The target is an AsnC/Lrp transcription regulator ligand binding domain-containing protein from unclassified Theionarchaea.

Target sequence: MTLFTQVNAILSDDRKFYKDNGCVKSEVKELSFVAKCFEDVHQILGIKVEPGKEPEILRELEKLPEVAAIYKSLGDYDLIALLSIEDSRELTKFVVETVRRMKGVVDTKTTLIRK

Starting minibinder: SKKEKLSPAEIYMAMIELVAMLFGNKYQKKADEAKREIEEFAEKHPGEEEKVAEKGEELFEEFVKEVLEEENQ

A model of the two together, with the target as the first chain:
Amino acid sequence: MTLFTQVNAILSDDRKFYKDNGCVKSEVKELSFVAKCFEDVHQILGIKVEPGKEPEILRELEKLPEVAAIYKSLGDYDLIALLSIEDSRELTKFVVETVRRMKGVVDTKTTLIRK
Amino acid sequence: SKKEKLSPAEIYMAMIELVAMLFGNKYQKKADEAKREIEEFAEKHPGEEEKVAEKGEELFEEFVKEVLEEENQ
Repeated sequence: MTLFTQVNAILSDDRKFYKDNGCVKSEVKELSFVAKCFEDVHQILGIKVEPGKEPEILRELEKLPEVAAIYKSLGDYDLIALLSIEDSRELTKFVVETVRRMKGVVDTKTTLIRK
Repeated sequence: SKKEKLSPAEIYMAMIELVAMLFGNKYQKKADEAKREIEEFAEKHPGEEEKVAEKGEELFEEFVKEVLEEENQ
């Protein structure tokens, strides 16, 4: 199994994927597949939620234009969102005033992927 | 950096972080190490995007292989 097939299987598992930014369903087996996953993405946001609140929070996140993709996590966070927010002030406002205010959100972790 | 495409280094570092977050904190130290190596290589090779992409792919492949092998035990 090639590396790209393994990565695609990780990203395309229906139990892990809730919103598609054009990456997960790609059958392209070239390095351009990797670039597609992050074409407009500026941040990776981990979201920890109270047990049982995942469906409600997922529904709210799916509506947001700032959210390019959403995955279910097996790690310390319950959801992983790829964000497309260019301005740092807008990022802080989005995380603090929109995501962290959702009922059932316990914690978040923001990782920047653009300088 | 407004609307600029991600560099090859940024792409592979982002993929490493995504995989680490998907599978859990136990992989975070290895992920941070791989990301640091990519970043250091890119800094030493300014303007050499193809070489950086090759190095990033190598380090990303090594990291993903370790994750999948451990998860398959």

All structures and outcomes here are computed predictions, untested by experiment.

Predicted binding to the target, given L6G+I11V, rises. Binder L6 lay against target F38 and R114, whereas G6 makes a backbone hydrogen bond with target E39. In the binder's first helix, V11 keeps target A35 and trades V34 for F38 and E39. Either mutation could be responsible, and both are carried forward.

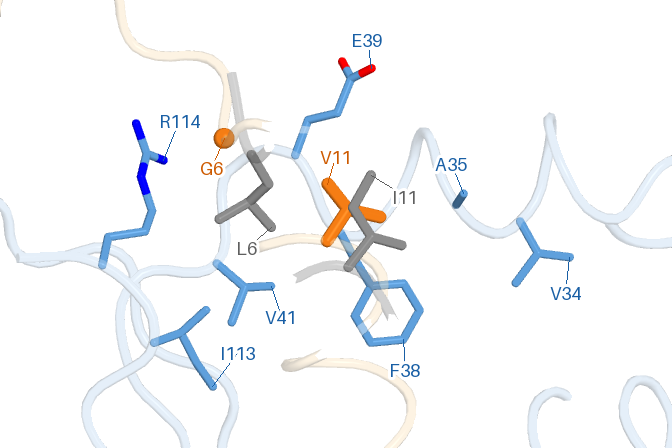
L6G+I11V near target F38, E39 and R114, with old side chains gray, new ones orange and target residues blue. Dashes in these pictures mark polar contacts in a single prediction; some don't hold up in repeat predictions, and the text doesn't count them.

The predicted binding verdict for E17D is much worse. Binder E17, in the first helix, rests on target I44 and T111 and hydrogen-bonds to the latter. Aspartate keeps the charge but is one carbon shorter and hardly reaches either, suggesting that length matters here.

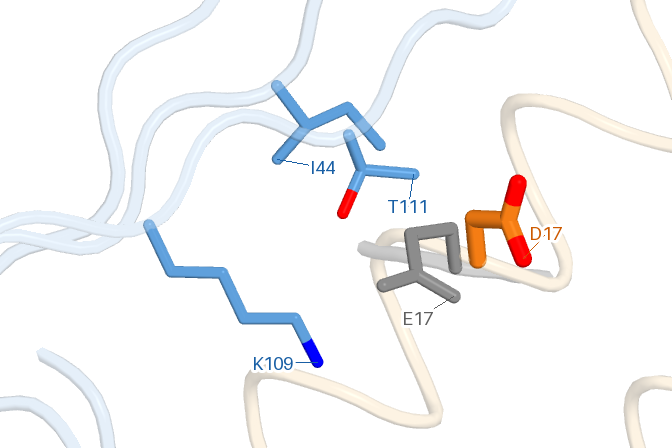
E17D beside target I44, K109 and T111.

Once E17R+L22M is in place, the binder is predicted to bind far more loosely. R17 still meets target I44 and T111, but brings a positive charge near target K109, a plausible source of repulsion. Further along the helix, M22 trades target I80 for I10 and may share the blame.

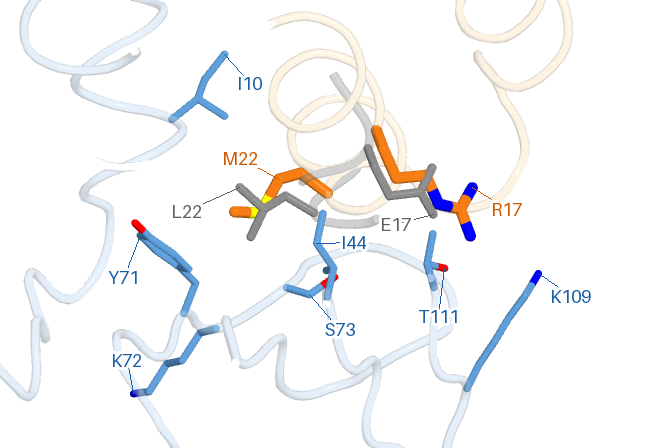
E17R+L22M with target I10, I44, Y71 and K109.

Once Y12L+E17L is introduced, the modelled interaction weakens sharply. Binder Y12 had touched target A35, and leucine at 17 has no polar tip to offer target T111. The variant cannot be placed reliably on the target, so its new contacts are unknown.

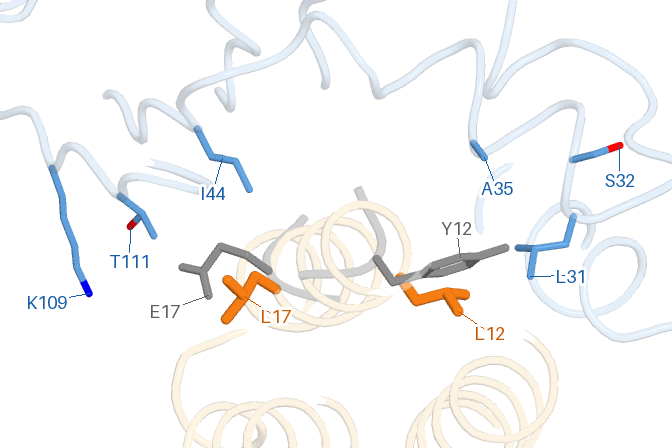
Y12L+E17L with target A35, I44 and T111.

Consider G6E+A14I+K65V. Relative to the best design so far, predicted affinity is greatly lowered. Binder E6 forms a salt bridge with target K115 in place of the backbone bond to E39, binder I14 adds target F38, and binder V65 lets go of target L3. The whole binder shifts, and its N-terminal loop loses further contacts, which may outweigh the gains.

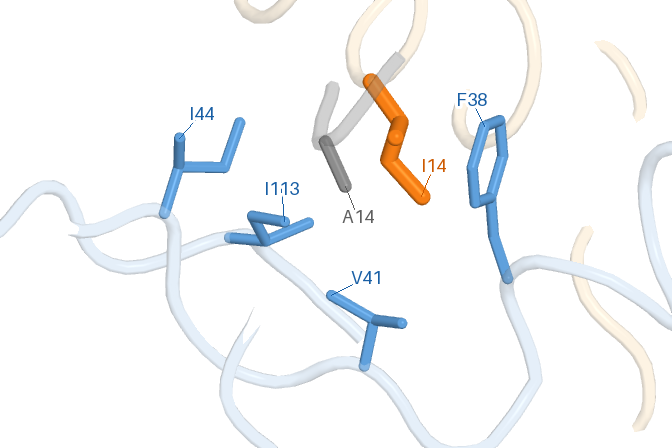
A14I among target F38, V41, I44 and I113.

If K5W+L68Y is introduced, the forecast for binding is severe impairment. Binder K5 lay against target E39, and L68, in the third helix, against target Q6 and I10. Large aromatic rings may fit poorly, but without a dependable pose this is conjecture.

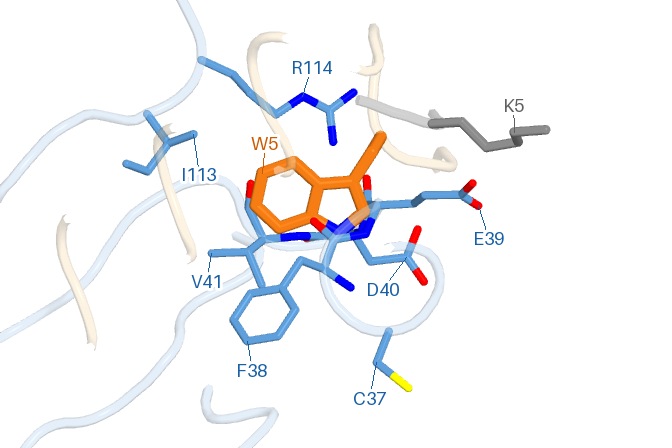
K5W near target E39 and D40, with the variant laid onto the earlier design's pose.

Predicted binding, given L18E+F23E, drops steeply. Binder L18 sat among target F38, Y71 and I80, and binder F23 on target I10. No trustworthy arrangement emerges, probably because burying charges against such a hydrophobic surface is costly.

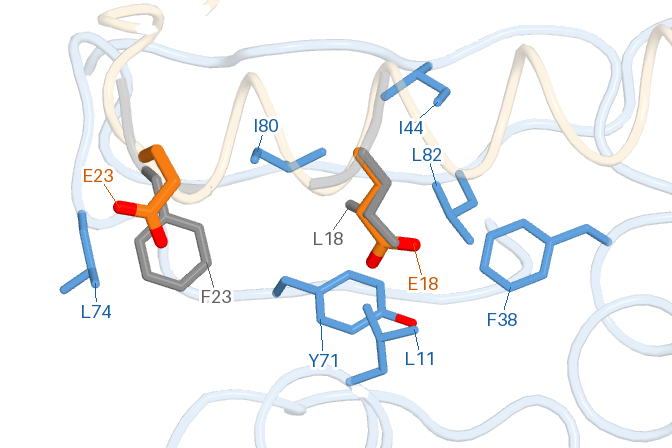
L18E+F23E near target F38, Y71 and I80, overlaid on the earlier design's pose.

The computed binding verdict for A14M+F23W is worse. Binder A14 touched only target I113, while M14 also reaches F38, V41 and I44. Binder W23 stays on target I10, and hydrogen bonds to target T111 and D76 disappear. More contact need not mean a better fit, though the two effects cannot be separated.

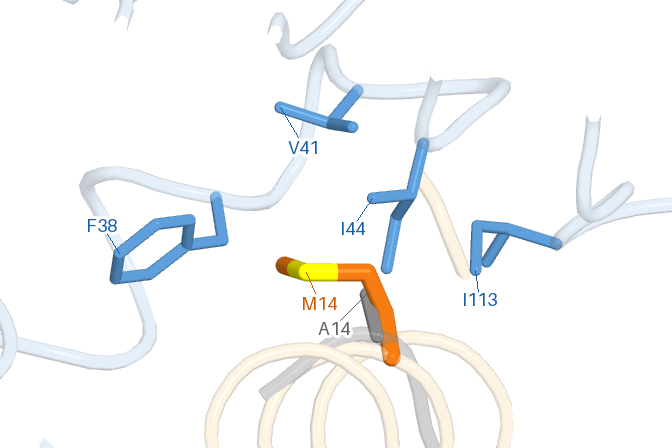
A14M among target F38, V41, I44 and I113.

Once it carries M13T+A14L+L22V, the binder is expected to bind much more loosely. Its position 13 still only grazes the target, and L14 gains hydrophobic contacts. V22, however, loses leucine's packing against target Y71 and I80 and the backbone bond to target G75. Valine may be too short for this spot.

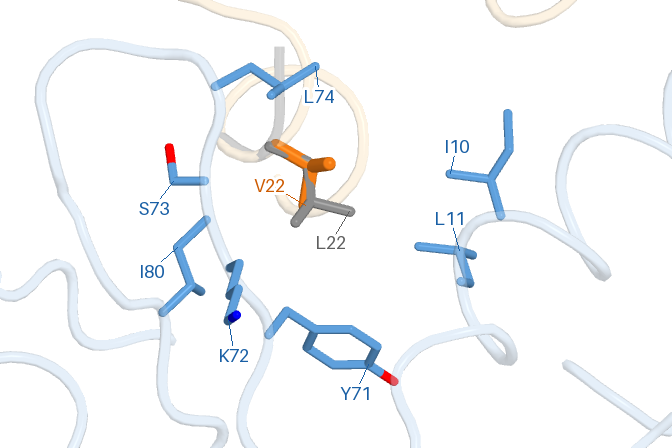
L22V beside target Y71, L74 and I80.

Once G6N is introduced, the predicted interaction strengthens. Asparagine keeps glycine's backbone bond to target E39 and adds hydrogen bonds to target R114 and the backbone of F38 and V41. Its amide can both donate and accept, which probably helps fasten the binder's loop. This becomes the best design so far.

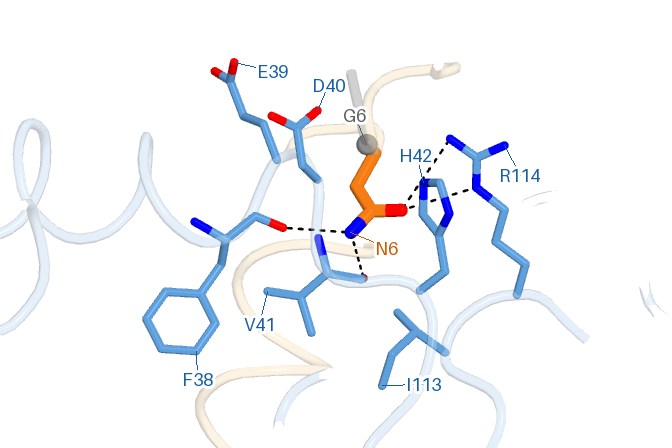
G6N with target F38, E39, V41 and R114.

Consider A14L. Predicted affinity is neither clearly raised nor lowered. Leucine adds target F38, V41 and I44 to alanine's contact with I113, but hydrogen bonds to target T111 and D76 are lost, perhaps cancelling the gain. Alanine stays. This tolerance suggests that the other mutations drove the loss with M13T+A14L+L22V.

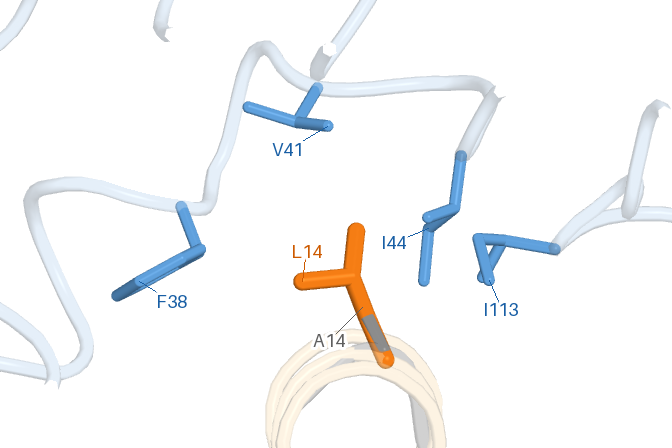
A14L among target F38, V41, I44 and I113.

If E10Y+A14P is introduced, the forecast is a large impairment of binding. Binder E10's salt bridge to target R114 gives way to a hydrogen bond from tyrosine, and the binder's loop loses salt bridges too. P14 touches target F38 as well as I113, but proline lacks a backbone NH and may distort the first helix.

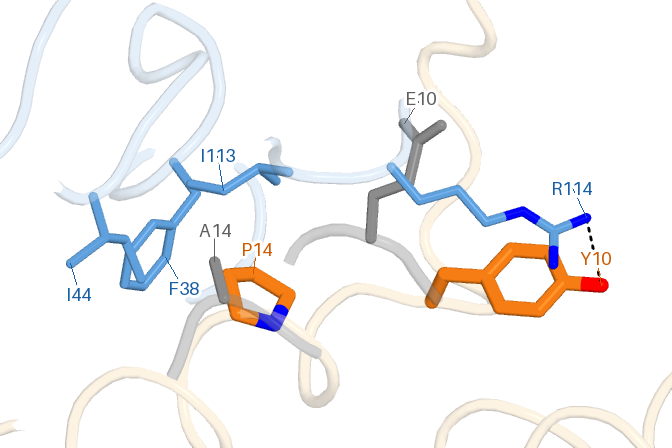
E10Y+A14P with target F38, I113 and R114.

Predicted binding, given E17Q, stays about level, and E17 is retained. Glutamine still lies on target I44 and T111, without the hydrogen bond. Set beside E17D, this suggests that reach matters more than negative charge or that particular bond.

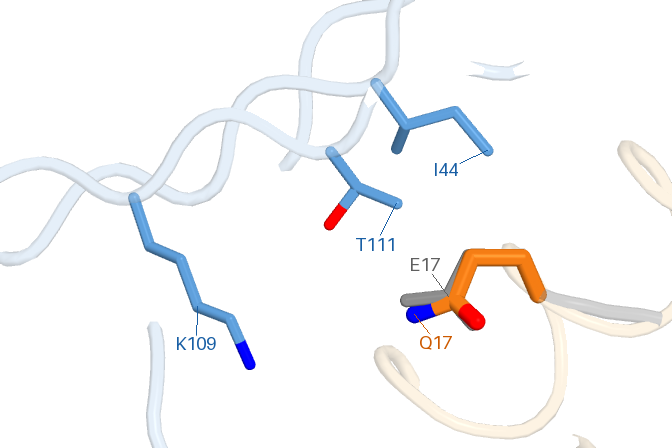
E17Q beside target I44, K109 and T111.

The modelled binding verdict for E10W+L22Y+G24N is far worse. Tryptophan cannot reproduce binder E10's salt bridge to target R114, and tyrosine may crowd the space binder L22 filled among target L11, Y71, S73 and I80. Binder G24, in a loop, had only brushed the target. The variant's placement is too uncertain to test these ideas.

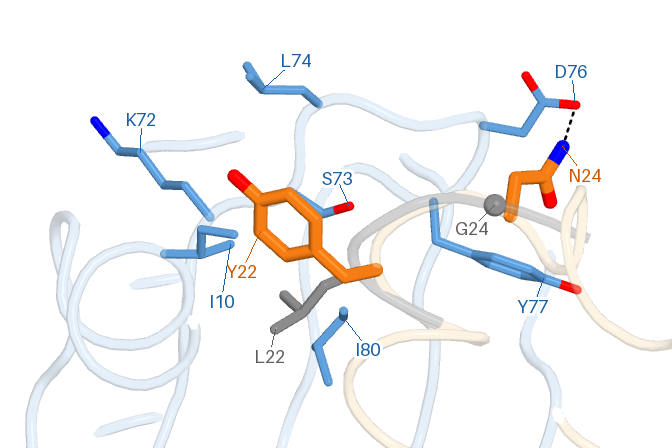
L22Y+G24N near target S73, L74, D76 and I80.

Once E4H+R36A+E61L is in place, the binder is predicted to bind more tightly. In its loop, H4 gives up a salt bridge to target R114 but removes a negative charge near target E86 and nestles against H42 and R114. In its third helix, L61 adds target L3 to L31, a sensible hydrophobic match. Binder position 36 has no stable contact before or after. All three mutations are kept, with the credit undivided.

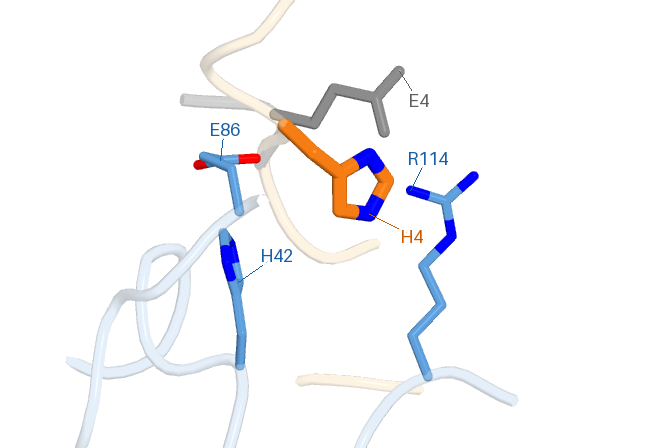
E4H among target H42, E86 and R114.

Once L61M is introduced, the computed interaction persists essentially unaltered. Methionine keeps target L3 and L31 and adds V7, so either hydrophobic side chain seems adequate. L61 remains in the best design so far.

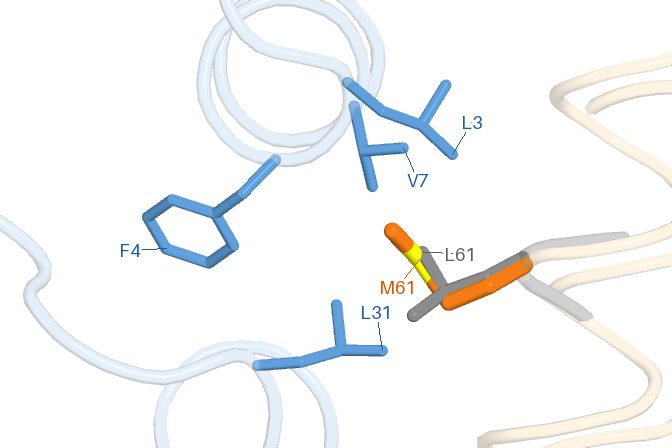
L61M beside target L3, V7 and L31.

Consider E10D+V64L+K65R. Relative to the best design so far, expected affinity is lowered. Binder L64 and R65 keep their predecessors' contacts with target V7 and L3, but the shorter D10 nearly loses target I113 and R114. That retreat is a plausible cause, although contacts with target I10, D76 and T111 also fall away.

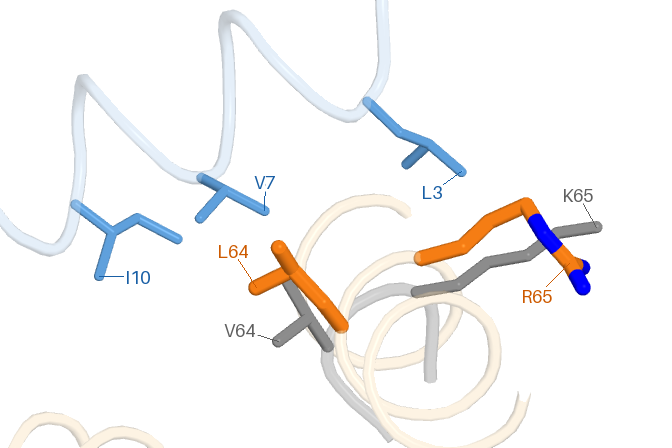
V64L+K65R with target L3, V7 and I10.

If H4S+N6L+E17Q is introduced, the prediction for binding is impairment. Binder S4 keeps histidine's hydrogen bonds but not its packing against target H42 and R114. Binder L6 gains hydrophobic contacts but cannot make asparagine's bonds to the backbone of target F38 and V41. Since E17Q alone changed little, the loop mutations are the likelier cause.

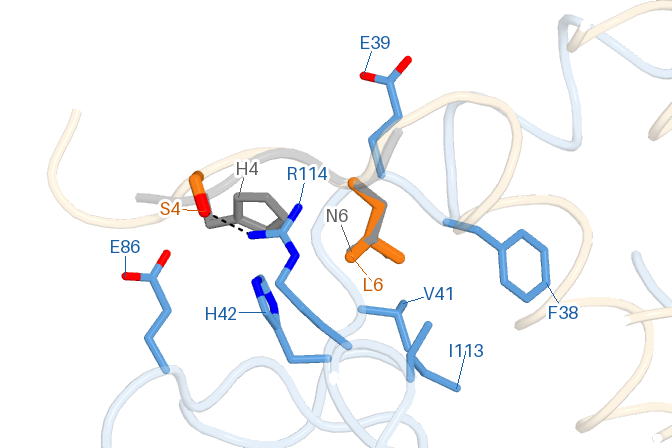
H4S+N6L with target F38, V41, H42 and R114.

The best design overall differs from the start by E4H+L6N+I11V+R36A+E61L. It is predicted to bind far better, with a confidently modelled interface.

Final sequence: SKKHKNSPAEVYMAMIELVAMLFGNKYQKKADEAKAEIEEFAEKHPGEEEKVAEKGEELFLEFVKEVLEEENQ

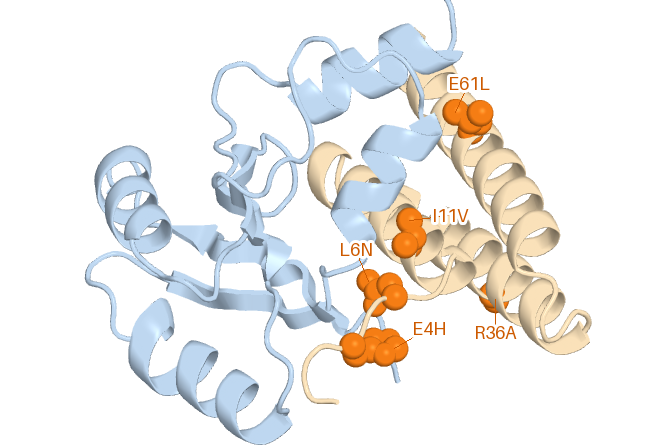
The final complex, with the target pale blue, the binder pale orange and side chains that differ from the start as orange spheres.

The predictions favor a binder whose first helix lays hydrophobic side chains (V11, M15, L18, M21 and L22) across target F38, I44, Y71 and I80, while its third helix (F60, leucine or methionine at 61, V64 and L68) covers target L3, V7, I10 and L31. In the binder's loop, they favor asparagine at 6 to hydrogen-bond with the target's backbone and, less certainly, histidine at 4 beside target H42 and E86. Binder position 17 suits the length and polarity of glutamate or glutamine, position 10 does best with glutamate among the variants tried, and position 14 needs nothing larger than alanine.

The clearest thing to avoid is shortening binder residue 17. Variants with several mutations also caution against arginine or leucine there, charges at 18 and 23, proline in the first helix, and replacing L22.